User: The target is an ASCH domain-containing protein from Morganellaceae. How does the starting minibinder sit on it?
Target: MSIYINALSILYPAVTNIIEKKKNVEIRSWYPQQIPLYNLLLVENNVYLKNDEDIDMDATAVAIVDVFSINCWTLQDFRNQSDEITLNREWKDNYYMWDIRNVRILNKSFKCYAKKGIYQLEIDKPEMLQYHV
Starting design: NILEEKRAKAEKEIKRQKAQYNAVKTDDDFSPEDIIKLQKMLIEMDKLYNKAKYDEVMKVVNEFIKFVLSKISDYQQ

Here is the predicted structure of the unmutated complex.
Amino acid sequence: MSIYINALSILYPAVTNIIEKKKNVEIRSWYPQQIPLYNLLLVENNVYLKNDEDIDMDATAVAIVDVFSINCWTLQDFRNQSDEITLNREWKDNYYMWDIRNVRILNKSFKCYAKKGIYQLEIDKPEMLQYHV
Amino acid sequence: NILEEKRAKAEKEIKRQKAQYNAVKTDDDFSPEDIIKLQKMLIEMDKLYNKAKYDEVMKVVNEFIKFVLSKISDYQQ
């Protein structure tokens, strides 16, 4: 029986950095209206998704996280952050830090499509979302 | 064996960056000079891969990734 989960697409290699605990925030120019977000599936896409209709058909679901808080991304934050967080990007005003918590690495990553932003993904079998406690 | 693992990783990363190149080559965030720079990095990846210098392929892959991320206007990290 299939289930639906909210997924967040993140361009390679940011999810790897989150899993390796080198990155604990996601930085975006936007944020969801409702916080906290529980059980957000992280999908690592291979190619930049610029337009709303863009899809990466060969992305990988890797982990489930929670997002507890969102704060403005200040210049001071940027200056104190590592390359693994900023990915060598420049600081910009009106960007937000999403606090990533409770990282749960899937027992087995799986291929799926990635859409821009947060989207619903249909999972064929609930056991695909199993992880170690 | 370690050498085959490195070869397979390099091959996978080259394919990923070629797909990324195709996605961004028409994007107005990238100047013609930027696109030429990306093309040269892809050529260098292939040259190093053909010489079995897989660790050096990965260095160029990382440079390619950093360059693309520095140019895109939307921080989808």

Model: All structures and binding effects here are model predictions, not experimental findings. The binder's first helix lies along target Y12, N46, V47 and Y48, and the acidic loop after it pairs with target K50. Its third helix touches target Y12, L87 and N88, and its tail reaches target Y48 and K116. This design is our first baseline.

User: How is binding affected by Q76->D?

Model: Positively, the model predicts. In the binder's tail, Q76 only rests against target K116. D76 packs on target R28 and S29, hydrogen-bonding to both, while binder Y75 gains contact with target I27 and W73. The short carboxylate, a good hydrogen-bond acceptor, seems to anchor the tail. This becomes the baseline.

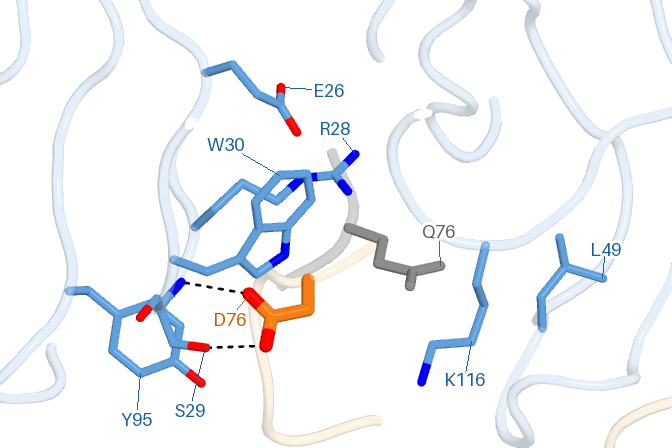
Q76->D near target R28, S29 and K116, with the old side chain gray, the new one orange and target residues blue. In every panel, a dashed line is a polar contact in that particular model; a bond that most other predictions lack is treated as absent in the text.

User: Say we engineer S73->W into the binder. Gain, loss or no real change?

Model: A predicted loss. S73 makes a backbone hydrogen bond to target K92, whereas the tryptophan merely grazes that area. The tail finds other contacts, but binder Y75 leaves target I27, so the bulky ring probably displaces it. The baseline stays.

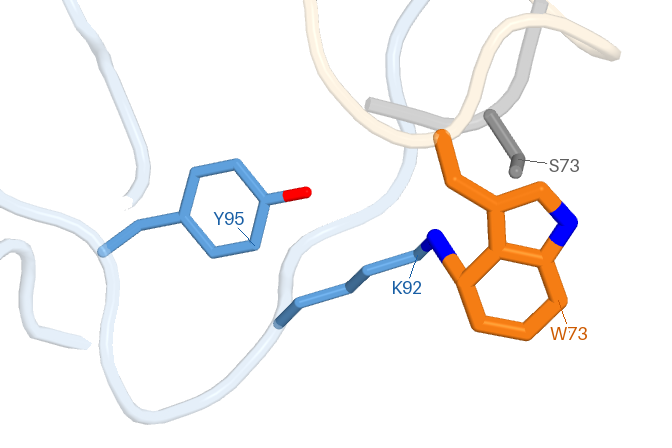
S73->W beside target K92 and Y95.

User: If the baseline acquires Q20->Y, which way does binding move?

Model: Far downward, most likely. Q20, in the first helix, packs on target V47 and hydrogen-bonds to the backbone of target Y48. With tyrosine, the model cannot place the binder reliably, perhaps because a rigid ring cannot reproduce the amide's bond. The edit is dropped.

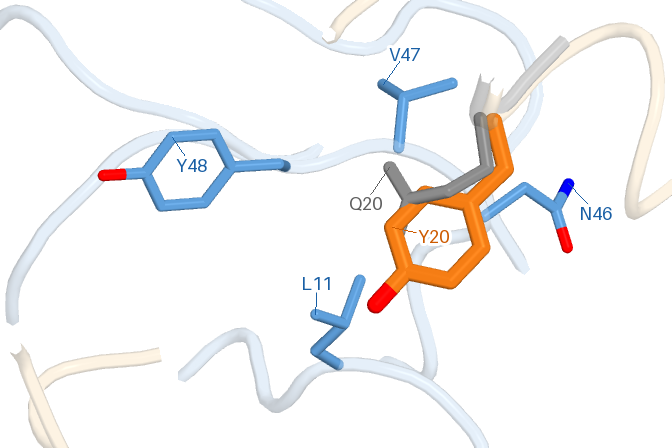
Q20->Y beside target N46, V47 and Y48.

User: D27->W with D76->Y: good idea or bad idea for binding?

Model: Bad idea; predicted binding drops sharply, and no dependable pose emerges. Aromatic rings replace both the aspartate that pairs with target K50 and the one that holds target R28 and S29. Either could be responsible, and neither is kept.

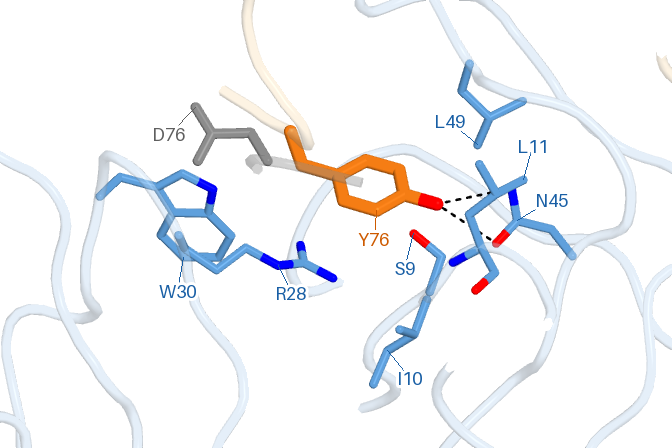
D76->Y near target L11, R28 and W30.

User: Does D29->L leave binding unchanged?

Model: Yes, about unchanged in the prediction. In this baseline, the binder's loop residue D29 only brushes target Y48 and K50, and leucine only brushes Y48. Little seems to be at stake, and D29 stays.

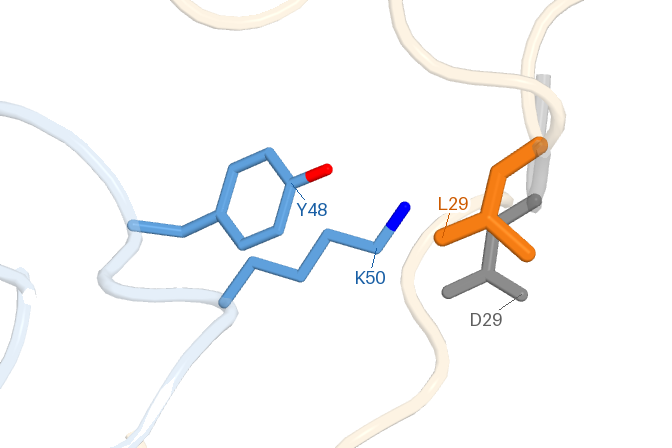
D29->L near target Y48 and K50.

User: Would D28->E strengthen the binder's grip?

Model: No, modelled binding stays roughly where it is. D28 hardly reaches target K50, while the longer glutamate forms a salt bridge with it. Binder D76 loses its backbone bond to target R28, however, and the baseline stands.

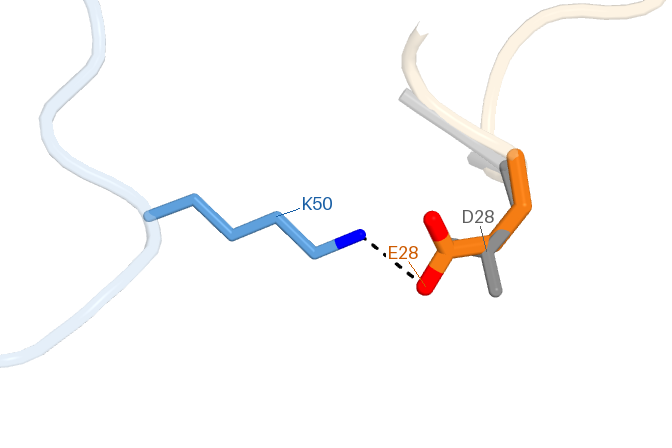
D28->E beside target K50.

User: How is binding affected by D28->Y plus I65->L?

Model: Negatively, by prediction. The loop tyrosine finds no lasting partner. In the third helix, leucine keeps isoleucine's packing on target Y12 and adds P13, but binder V24 comes off target Y48. The two effects cannot be separated, and both edits are dropped.

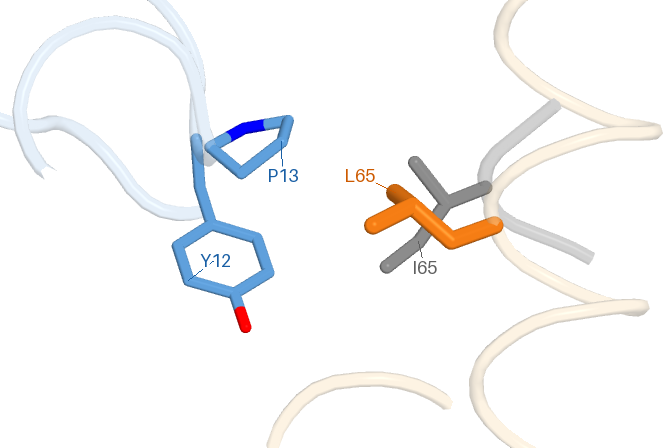
I65->L beside target Y12 and P13.

User: Say we introduce Q20->G. Gain, loss or no real change?

Model: A large predicted loss, with no trustworthy pose. Glycine has no side chain to cover target V47 or bond to target Y48, and it tends to destabilize helices. Since a larger and a smaller replacement both fare badly, glutamine's particular fit probably matters. Q20 stays.

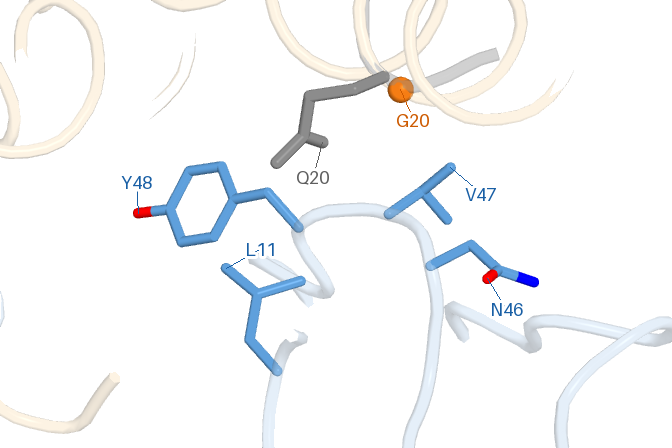
Q20->G, laid onto the earlier design's pose, near target V47 and Y48.

User: If the baseline acquires L69->Y, where does binding go?

Model: Far upward, most likely. From the third helix, L69 packs on target L87 and R89. Tyrosine keeps both, extends to target L11 and hydrogen-bonds to its backbone, so a ring with a polar tip appears to suit this site. Elsewhere, binder D29 engages target Y48 and K50, and binder D74 pairs with target K116. This is the new baseline.

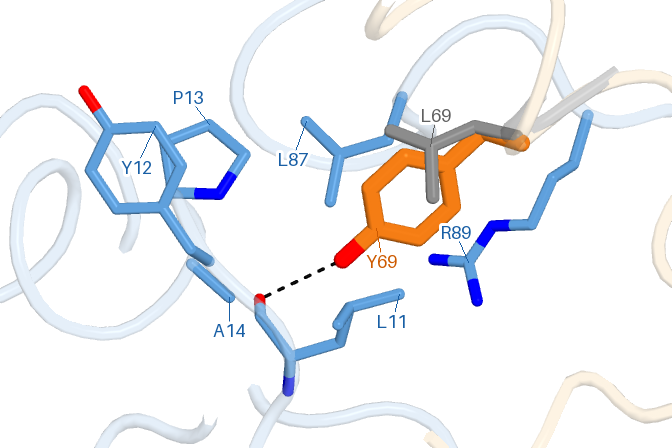
L69->Y among target L11, L87 and R89.

User: E13->N: good idea or bad idea?

Model: Neither, really; predicted binding holds steady. In the first helix, asparagine keeps glutamate's hydrogen bond to target Y12 but gives up the packing. Binder D74's salt bridge to target K116 also disappears, apparently at little cost. E13 stays.

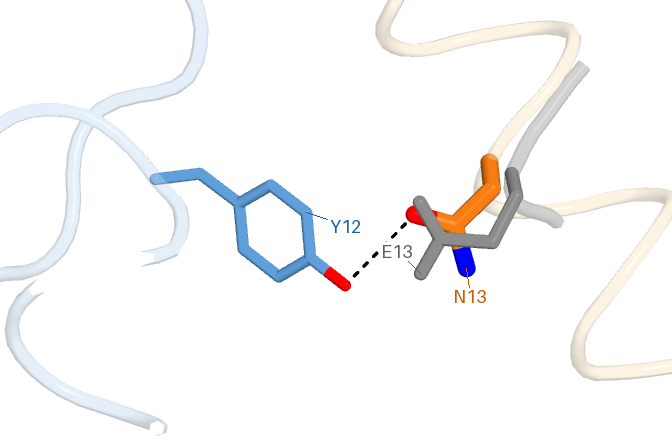
E13->N beside target Y12.

User: Does F67->V together with Y69->W leave binding unchanged?

Model: No, computed binding goes down. Binder position 67 just skims target N88 either way. W69 keeps tyrosine's packing partners but bonds to the backbone of target Y12 instead of L11, and binder Y75 loses its hold on target R89. The larger ring may fit less well, though valine could also disturb the binder's helix. Neither is kept.

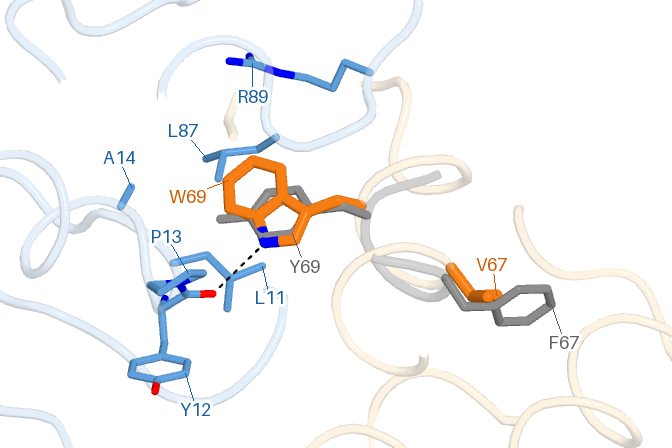
Y69->W with F67->V, near target L11, Y12, L87 and R89.

User: Would D27->N strengthen the grip?

Model: No, it is expected to stay about the same. The salt bridge to target K50 becomes a hydrogen bond, and asparagine packs on target Y48. A neutral polar group seems sufficient here. The baseline keeps D27.

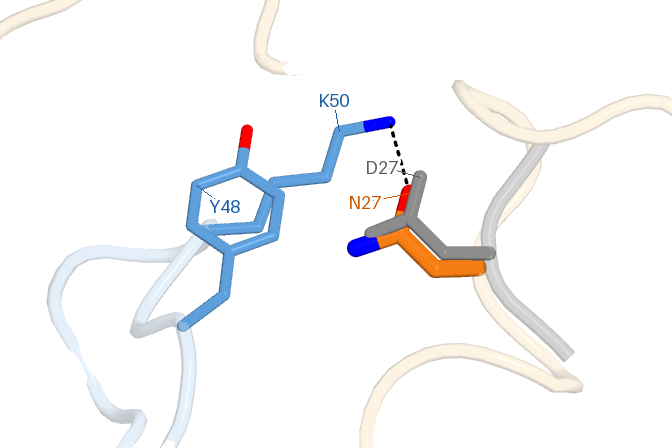
D27->N beside target Y48 and K50.

User: How is binding affected by Y75->W with Q77->N?

Model: Positively, in the model. Binder Y75 already lies against target W73, R89, E90 and Y95. Tryptophan keeps these and adds target I27, F78 and T86, plausibly filling a largely hydrophobic pocket more fully. N77 retains glutamine's backbone pairing with target L11 and trades a hydrogen bond to target L49 for one to R89. Neither edit can be credited alone, and both enter the baseline.

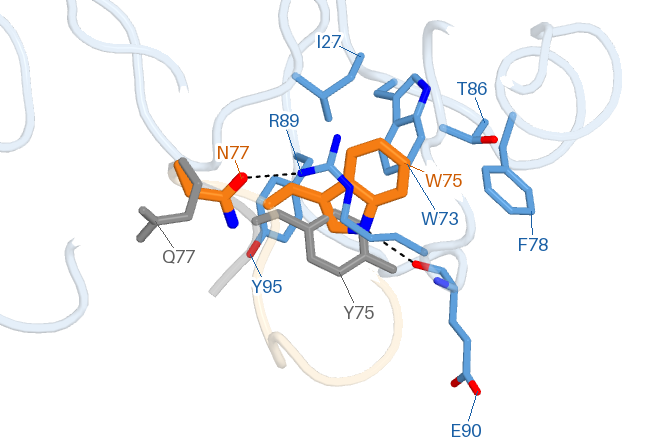
Y75->W with Q77->N, near target I27, W73, F78, R89 and Y95.

User: Say we put E13->N into this baseline. Gain, loss or no real change?

Model: No real change is predicted. This time asparagine scarcely meets target Y12, losing both the hydrogen bond and the packing, which suggests they contribute little. E13 remains.

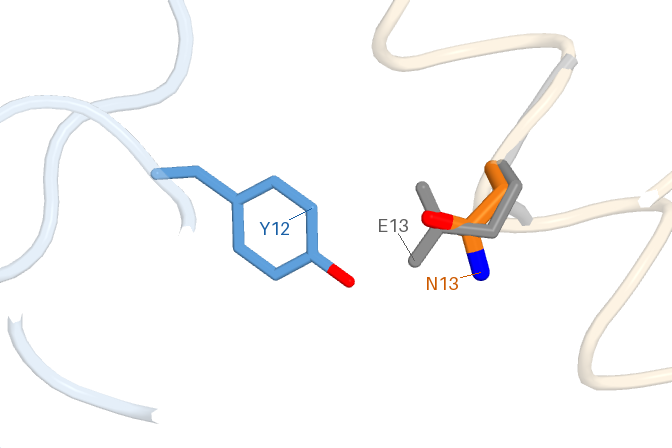
E13->N near target Y12.

User: If the baseline acquires D27->N and I72->L, which way does binding move?

Model: Probably nowhere; the prediction is flat. Asparagine again hydrogen-bonds to target K50, and leucine in the tail packs on target Y48 as isoleucine does. Both preserve similar contacts, and the baseline is unchanged.

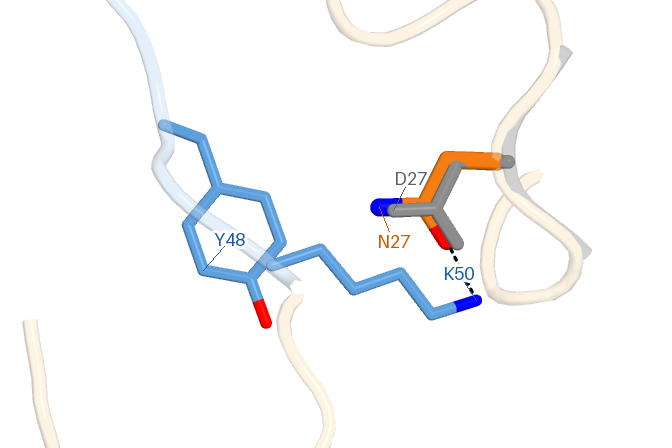
D27->N near target Y48 and K50.

User: A52->G: good idea or bad idea?

Model: Neither; modelled binding holds steady. This binder loop position has no persistent contact with the target as either residue, and A52 stays.

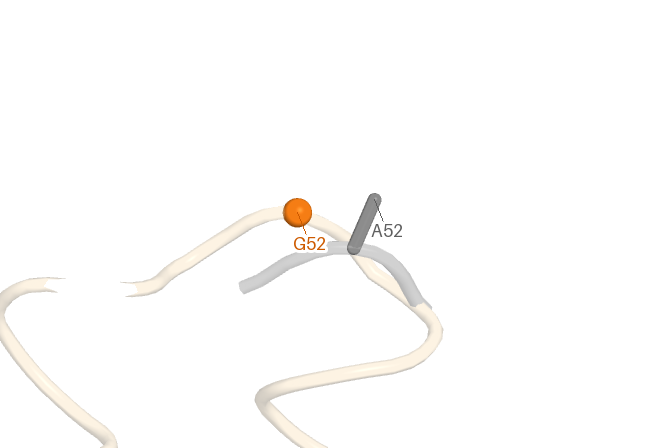
A52->G, with no target residue close enough to be drawn.

User: Which design is best overall?

Model: The one carrying L69->Y, Y75->W, Q76->D and Q77->N. It is predicted to bind far better than the start, with a confidently modelled interface.
Final design: NILEEKRAKAEKEIKRQKAQYNAVKTDDDFSPEDIIKLQKMLIEMDKLYNKAKYDEVMKVVNEFIKFVYSKISDWDN

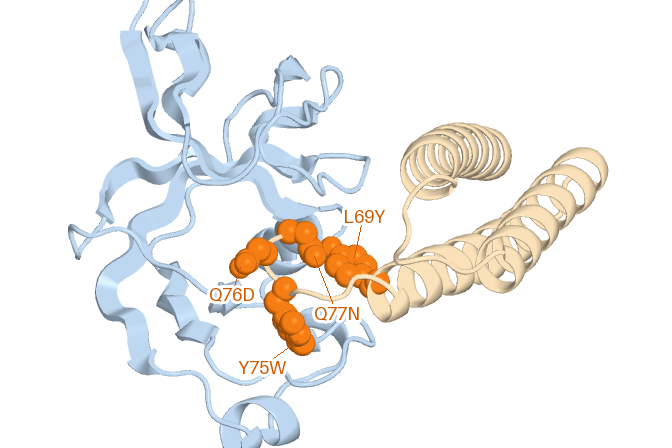
The whole final complex, with the target pale blue, the binder pale orange and side chains that differ from the start as orange spheres.

User: What does this target want from a binder?

Model: The predictions favor glutamine at binder position 20, against target V47 and the Y48 backbone, and tyrosine at 69, packing between target L11, L87 and R89 while bonding to the backbone. In the tail, they favor aspartate at 76 for target R28 and S29, and tryptophan at 75 in the pocket around target W73, F78 and Y95, paired with asparagine at 77.

Binder positions 13, 27, 28 and 29 tolerate the modest changes tried, and an extra salt bridge to target K50 brings no predicted gain. The predictions argue against tyrosine or glycine at 20 and tryptophan at 73. Aromatics at 27, 28 and 76, and tryptophan at 69, also warrant caution, though each appears only alongside another edit.